User: How does this nanobody sit on its target, a DUF2442 domain-containing protein from Pedobacter?

Target: MGKIEEPWEPFDIQVLIEGKWERLLVIPDREEPKYELFDQQTSVGLVWPEKTAQGKVWCAEGLIAKALVDQAGEQIDQYYLNKPE

Starting nanobody: QVQLVESGGGVVQTGDSLMLSCTVSGHIFSKYNSGWFRQTPRKQREFVAAIIQEYDIPIYGNSVKGRFTVSRDNAKNMVYLRMNSLKPEDTAVYFCAVLRPSSTLLTSPERYAYWGQGTQVTVSS

Predicted starting complex, target first:
């Protein structure tokens, strides 16, 4: 863990969609650990982590495929782990 | 006191363009994210567009992708929605709204603190 982060600062992630790498814009919510996803400025969905008996899972609202939810969640986690101080 | 006033609605034909305007209270405008929603009878408000004030980033709902443009004029405390290539399914009451400052969840109407009264847009076949 590095410096205190501003959780509402937008950032980009890379995900694989139908064989192509796409850049999604992530907008964190300031109130809850929820993240809105945008593809070329168009809303894709809302994702957030939850704890279960089997560990952490990523949940979603919107018409977003499960595989994309899991990729986005992994990339969001990696962003915060790798964020410079 | 925050006040939002929409204008520019009307009846147009399929394929037409129309521009909506929203005036937002000046001392709040520069600190809040603004968005546009629309609603038809018996449906929930649908996210149309918003602009992230701090980064000047416009975002859009999927149904208006490539056809609508949101923008703002800080000097006039105005938010605009330019609607091109209008379709009958764009017929709705359009609302300007301001997100509460504790939230950046732009597509959720529940996170918006202040709403205008709405302006009707009707697109004829």
């Amino acid at each position: 863990m590095g410096k205190i982060e501003e959780p509402w600062e937008p950032f980009d992630i890379q995900v694989l969609i139908e064989g192509k790498w796409e850049r999604l814009l992530v907008i964190p919510d300031r109130e809850e650990p929820k993240y809105e996803l945008f593809d070329q400025q168009t809303s894709v969905g809302l994702v957030w982590p939850e704890k279960t008996a089997q560990g952490k899972v990523w949940c979603a609202e919107g018409l977003i495929a499960k595989a994309l939810v899991d990729q986005a969640g992994e990339q969001i986690d990696q962003y915060y782990l790798n964020k410079p101080e | 006191q925050v006040q939002l006033v929409e204008s520019g609605g009307g009846v147009v034909q399929t394929g037409d363009s129309l521009m909506l305007s929203c005036t937002v209270s000046g001392h709040i405008f520069s600190k809040y994210n603004s968005g546009w929603f629309r609603q038809t009878p018996r449906k929930q408000r649908e996210f149309v567009a918003a602009i992230i004030q701090e980064y000047d980033i416009p975002i859009y709902g999927n149904s208006v992708k490539g056809r609508f443009t949101v923008s703002r004029d800080n000097a006039k405390n105005m938010v605009y929605l330019r609607m091109n290539s209008l379709k009958p399914e764009d017929t709705a009451v359009y609302f300007c709204a301001v997100l509460r400052p504790s939230s950046t969840l732009l597509t959720s109407p529940e996170r918006y603190a202040y709403w205008g009264q709405g302006t009707q847009v009707t697109v004829s076949s």

Model: Its CDR3 lies along an acidic patch of the target formed by Asp29, Glu31, Glu32 and Glu36. CDR2 meets the target's Pro10, Ile27 and Phe38, while framework Tyr60 makes backbone hydrogen bonds with the target's Gln41 and Ser43. Numbering is sequential along each chain, without an antibody scheme. All structures and binding effects here are computed, not measured.

User: What does Lys31→Gly + Thr104→Lys do to the nanobody?

Model: Predicted affinity is higher, and this mutant becomes the incumbent, the design to build on and compare against. Binder position 31, in CDR1, has no steady target contact before or after. In CDR3, Lys104 gives up threonine's hydrogen bonds to the backbone of the target's Pro28 and Arg30, keeps the backbone bond to Asp29, and adds packing on Trp8 and Asp29. Since the mutations come together, neither can take the credit alone.

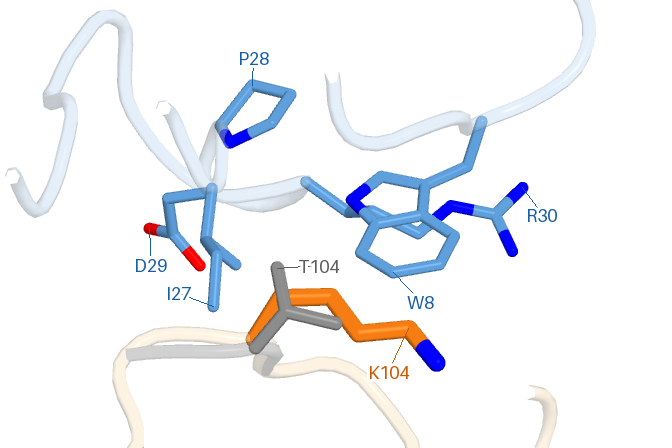
Thr104→Lys near the target's Trp8, Pro28, Asp29 and Arg30, with the old side chain gray, the new one orange and target residues blue. Each close-up shows one of several predicted models, with close polar atoms joined by dashes; the discussion ignores those that don't recur across predictions.

User: And Leu105→Val?

Model: Predicted affinity is far lower. In the incumbent, this CDR3 leucine rests against the target's Asp29, Lys34 and Glu36. Valine is shorter and branches next to the backbone, so it may not reach the same surface, but the mutant cannot be placed reliably enough to check.

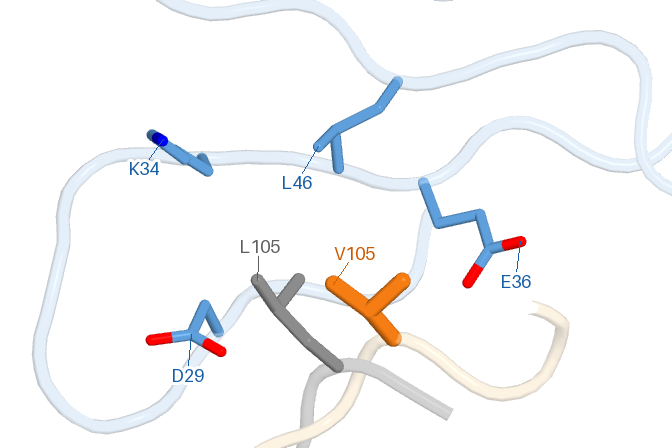
Leu105→Val beside the target's Asp29, Lys34, Glu36 and Leu46.

User: What about Tyr55→Phe, in CDR2?

Model: Predicted affinity is essentially unchanged, so the incumbent stays. Either ring packs on the target's Trp8 and Pro10, which suggests the hydroxyl contributes little in this arrangement.

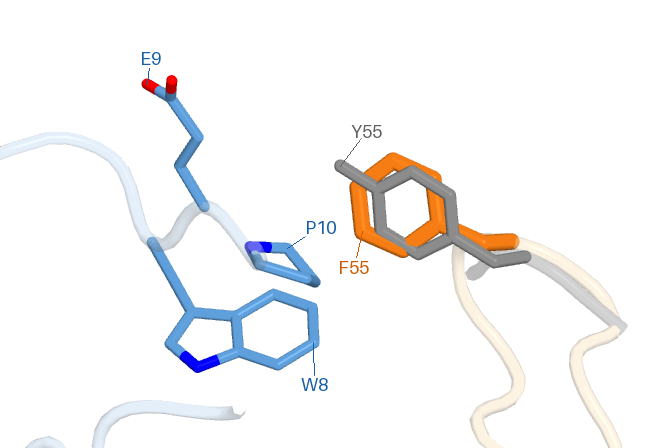
Tyr55→Phe with the target's Trp8, Glu9 and Pro10.

User: How does Lys104→Gly fare?

Model: It has lower predicted affinity. Glycine preserves the backbone hydrogen bond to the target's Asp29 but loses lysine's packing on Trp8, Asp29 and Arg30. The backbone bond from binder Ser103 to the target's Glu31 also goes. A side chain at 104 seems useful, though it need not be lysine.

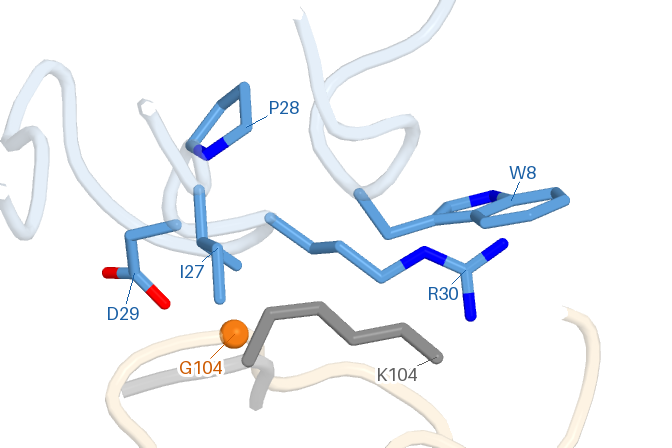
Lys104→Gly among the target's Trp8, Pro28, Asp29 and Arg30.

User: What happens with Leu105→Phe?

Model: The mutant is far lower in predicted affinity, and its binding position is uncertain. A rigid aromatic ring may fit poorly where leucine lies against the target's Asp29, Lys34 and Glu36. With both a smaller and a larger hydrophobic residue faring badly, shape probably matters here.

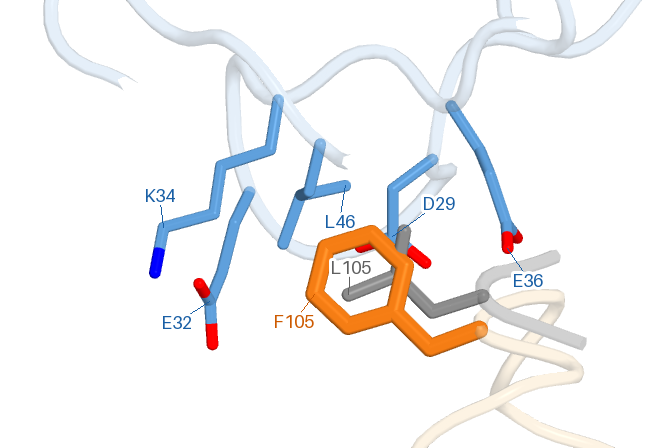
Leu105→Phe near the target's Asp29, Lys34, Glu36 and Leu46.

User: And Ile59→Thr, in CDR2?

Model: Predicted affinity falls a long way. Ile59 packs on Phe38, in a target strand. Threonine keeps the branching but is smaller and polar, plausibly a poor partner for that ring. No dependable pose emerges to show what replaces the contact.

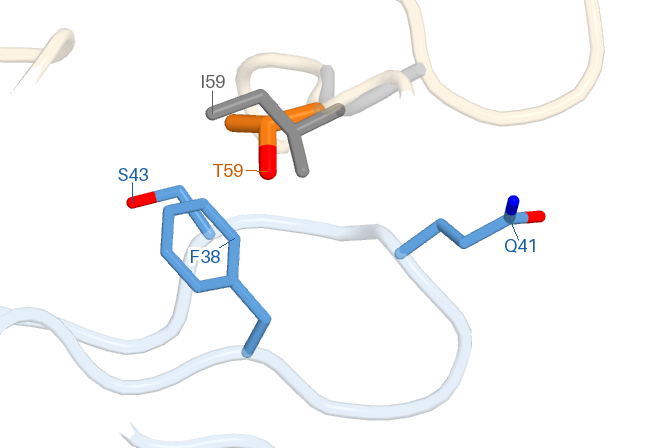
Ile59→Thr, overlaid on the earlier design's pose, with the target's Phe38, Gln41 and Ser43.

User: What does Arg111→Ser do?

Model: It gives much lower predicted affinity. This CDR3 arginine forms salt bridges with the target's Asp29, Glu31 and Glu32. Serine has neither the charge nor the reach to engage that acidic loop, which probably explains why the mutant has no convincing placement.

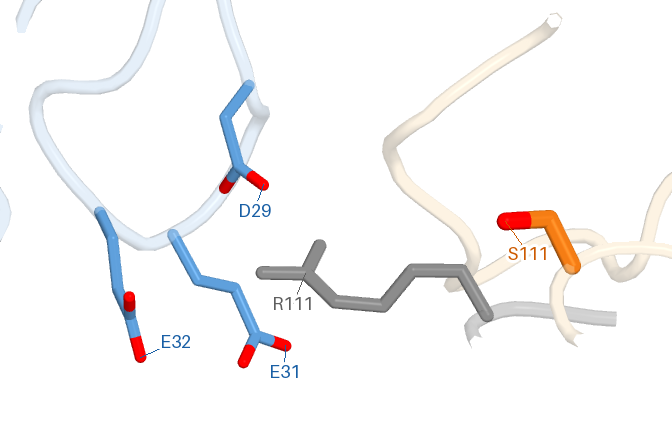
Arg111→Ser facing the target's Asp29, Glu31 and Glu32.

User: How about Arg100→Ser + Arg111→Asn?

Model: Predicted affinity is far lower here too. Arg100's salt bridge to the target's Glu31 disappears along with those of Arg111, and neither replacement holds a steady contact. Binder Ser102 and Ser103 also lose their hydrogen bonds to Glu31 and Asp29. The arginines appear to anchor CDR3 on the acidic loop, although Arg100's own share is not isolated.

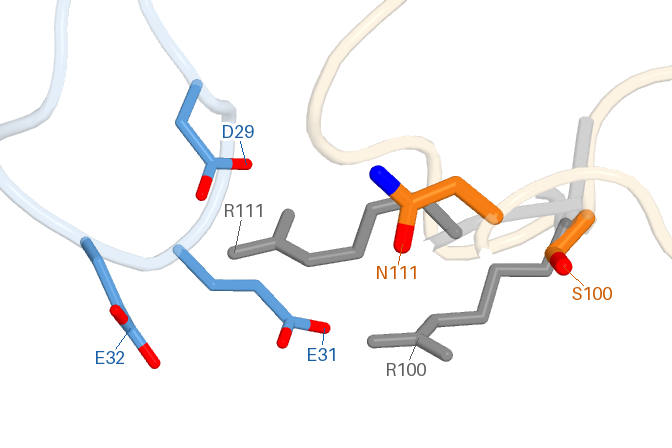
Arg100→Ser + Arg111→Asn opposite the target's Asp29, Glu31 and Glu32.

User: What about Ile52→Leu, in CDR2?

Model: This mutant has higher predicted affinity and takes over as the incumbent. Leucine keeps the packing on the target's Ile27 and also reaches Pro10, perhaps because it branches farther from the backbone.

Its neighbours shift too. Binder Tyr55 and Lys104 leave the target's Trp8, and Tyr55 now packs on Glu9 and hydrogen-bonds to Glu6. Binder Glu54 comes close to Glu6 as well, a potentially repulsive pairing that does not cancel the gain.

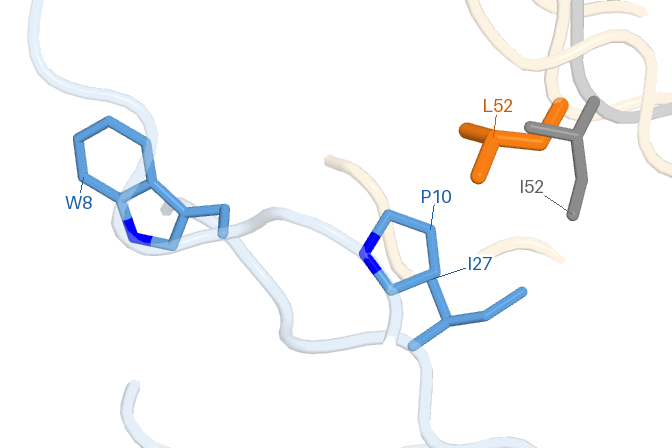
Ile52→Leu with the target's Trp8, Pro10 and Ile27.

User: With Leu52 in place, what does Tyr55→Phe + Lys104→Gly do?

Model: Predicted affinity is much lower. Phe55 still packs on the target's Glu9 and Pro10 but cannot hydrogen-bond to Glu6. In this incumbent, Lys104 forms a salt bridge with Glu6, bonds to the backbone of Trp8 and to Asp29, and packs on Arg30, whereas glycine only grazes the target. Both links to Glu6 vanish together, so this mutant cannot apportion the loss.

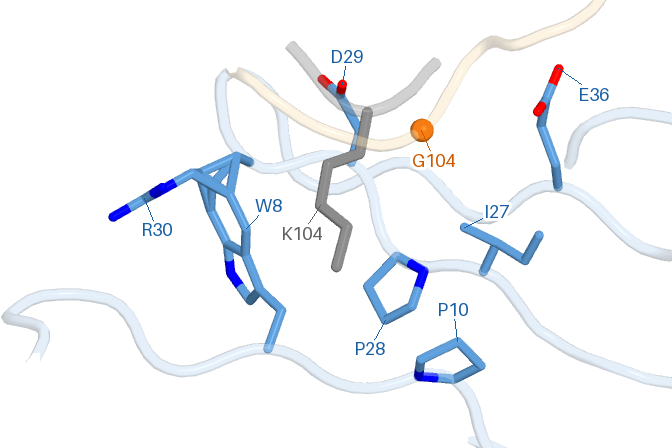
The Lys104→Gly site of the double mutant, with the target's Trp8, Pro28, Asp29, Arg30 and Glu36.

User: And Tyr55→Phe + Ser103→Lys?

Model: The pair leaves predicted affinity far lower. It removes the hydroxyls through which Tyr55 bonds to the target's Glu6 and CDR3's Ser103 bonds to Asp29. Lysine might seem suited to an acidic loop, but without a trustworthy pose its contacts are unknown.

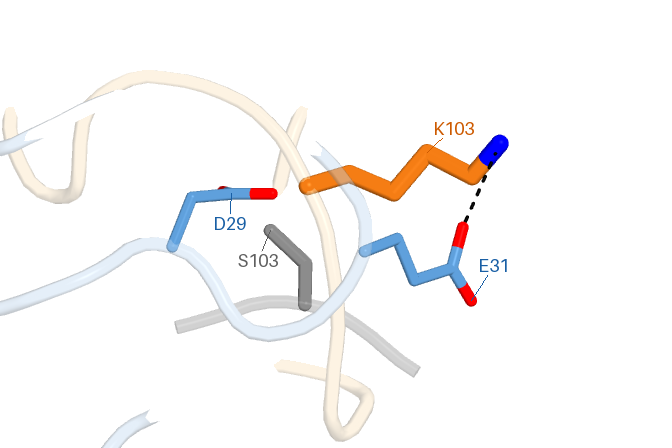
The Ser103→Lys site of the double mutant, beside the target's Asp29 and Glu31.

User: What does Tyr55→Phe do alone on this incumbent?

Model: Predicted affinity is now far lower. Phe55 makes no steady target contact, binder Leu52 loses the target's Pro10, and binder Lys104 loses its salt bridge to Glu6. The same mutation is neutral alongside Ile52, where the tyrosine only packs. Here its hydroxyl bonds to Glu6 and may help hold the surrounding contacts together.

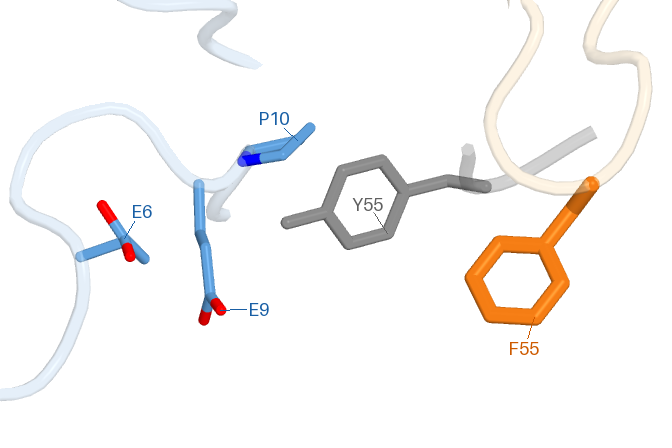
Tyr55→Phe near the target's Glu6, Glu9 and Pro10.

User: And Ser103→Lys alone?

Model: That also makes predicted affinity much lower, with no reliable pose. Serine's short hydrogen bond to the target's Asp29 may be hard to replace with a long side chain in this particular loop, which already carries Lys104. The contacts cannot settle the cause.

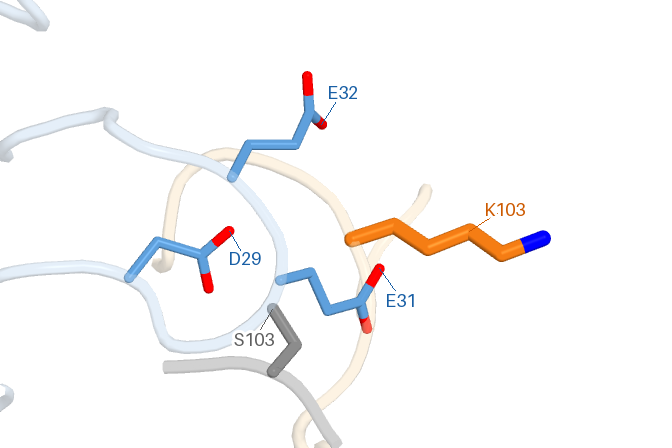
Ser103→Lys, overlaid on the earlier design's pose, with the target's Asp29, Glu31 and Glu32.

User: How does Lys104→Gly fare alone here?

Model: Far lower predicted affinity is the result. Glycine retains only the backbone bond to the target's Asp29, losing the links to Glu6, Trp8 and Arg30. Binder Leu52 and Tyr55 also let go of the target's Pro10 and Glu6, respectively. The penalty is larger than with Ile52, perhaps because more contacts now depend on this side chain.

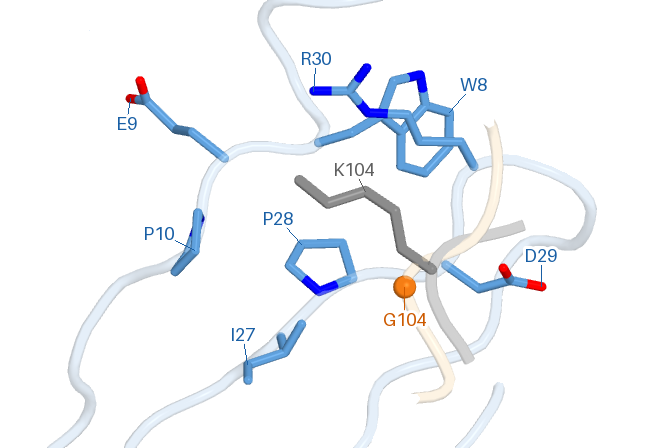
Lys104→Gly among the target's Trp8, Pro10, Pro28, Asp29 and Arg30.

User: What about Lys104→Thr?

Model: Predicted affinity is higher, making this return to the starting residue the new incumbent. Threonine restores the hydrogen bonds to the backbone of the target's Pro28 and Arg30, while keeping the Asp29 bond and Arg30 packing. Lysine's salt bridge and binder Tyr55's hydrogen bond to the target's Glu6 are lost, but so is the close approach of binder Glu54 to that like charge.

Short bonds to the target backbone may be worth more than the Glu6 network. The result also hints that the first mutant's gain comes from Gly31, though that mutation is never tested alone.

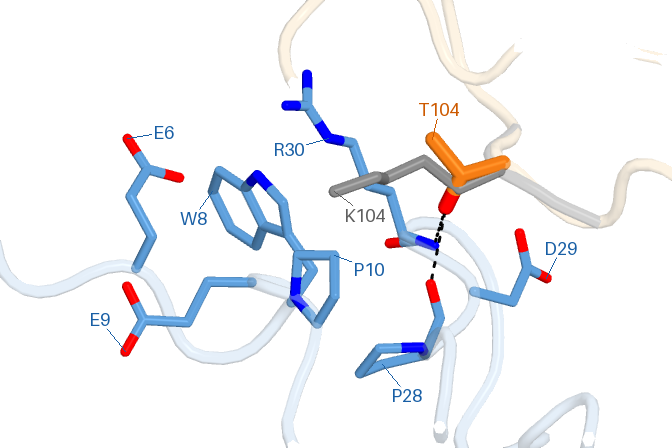
Lys104→Thr with the target's Glu6, Trp8, Pro28, Asp29 and Arg30.

User: And Leu99→Gln + Ser103→Lys?

Model: Predicted affinity stays about level, so the incumbent stands. Position 99, in CDR3, has no steady target contact with either residue. Lys103 trades serine's bond to the target's Asp29 for a salt bridge with Glu31, while binder Arg100 and Ser102 lose their hold on Glu31. This looks like an exchange of partners with no net gain. Lysine's better showing here could reflect Thr104, Gln99 or both.

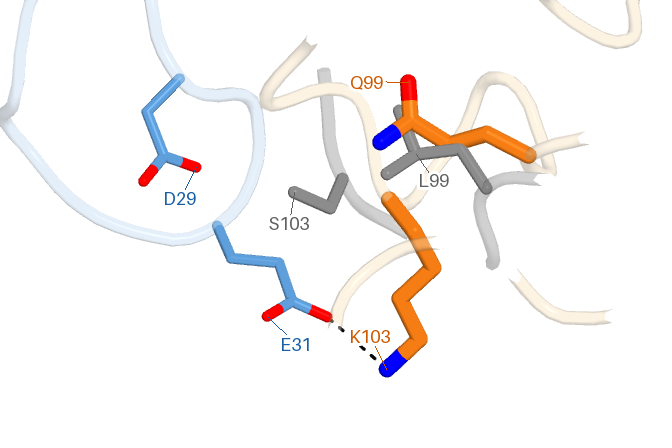
Leu99→Gln + Ser103→Lys, with the target's Asp29 and Glu31.

User: Which design comes out best overall?

Model: The one carrying Lys31→Gly + Ile52→Leu, with Thr104 as at the start. Its predicted affinity is far higher than the starting design's, and its interface is modelled with confidence. The contacts only partly explain the gain: Gly31 has no steady target contact, and Leu52 now packs only on the target's Ile27, with binder Tyr55 and Ile57 covering Pro10.

Final nanobody: QVQLVESGGGVVQTGDSLMLSCTVSGHIFSGYNSGWFRQTPRKQREFVAAILQEYDIPIYGNSVKGRFTVSRDNAKNMVYLRMNSLKPEDTAVYFCAVLRPSSTLLTSPERYAYWGQGTQVTVSS

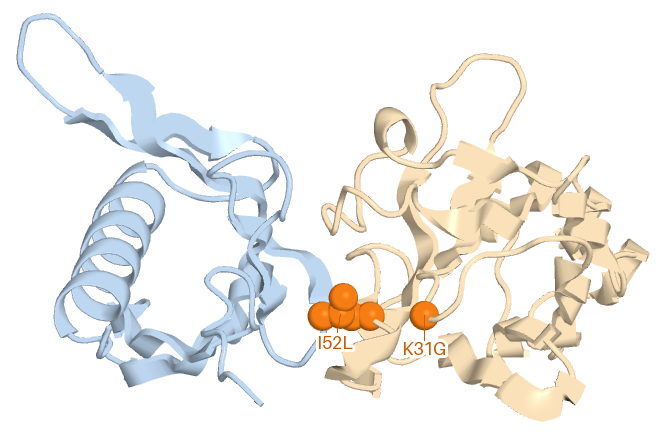
The final complex, with the target pale blue, the binder pale orange and side chains that differ from the start as orange spheres.

User: So what does this target want from a binder?

Model: The predictions favor long, positive side chains facing its Asp29, Glu31 and Glu32, supplied by binder Arg111 and probably helped by Arg100. They also favor small hydroxyl residues along that loop: Ser102 and Ser103 bond to its acids, and Thr104, preferred over lysine in the Leu52 design, bonds to its backbone.

For packing, they favor Leu105 against the target's Asp29, Glu36 and Leu46, Ile59 on Phe38, and Leu52 on Ile27. Tyrosine is the safer choice at binder position 55, beside the target's Pro10. Binder Tyr60, Leu106 and Thr107 add backbone bonds to the target's Gln41, Ser43 and Glu36, though no mutant tests them.

The predictions argue against a short neutral residue at binder position 111, valine or phenylalanine at 105, threonine at 59 and glycine at 104. Extra positive charge is no automatic gain, and a mutation tolerated in one design can be costly once its neighbours change.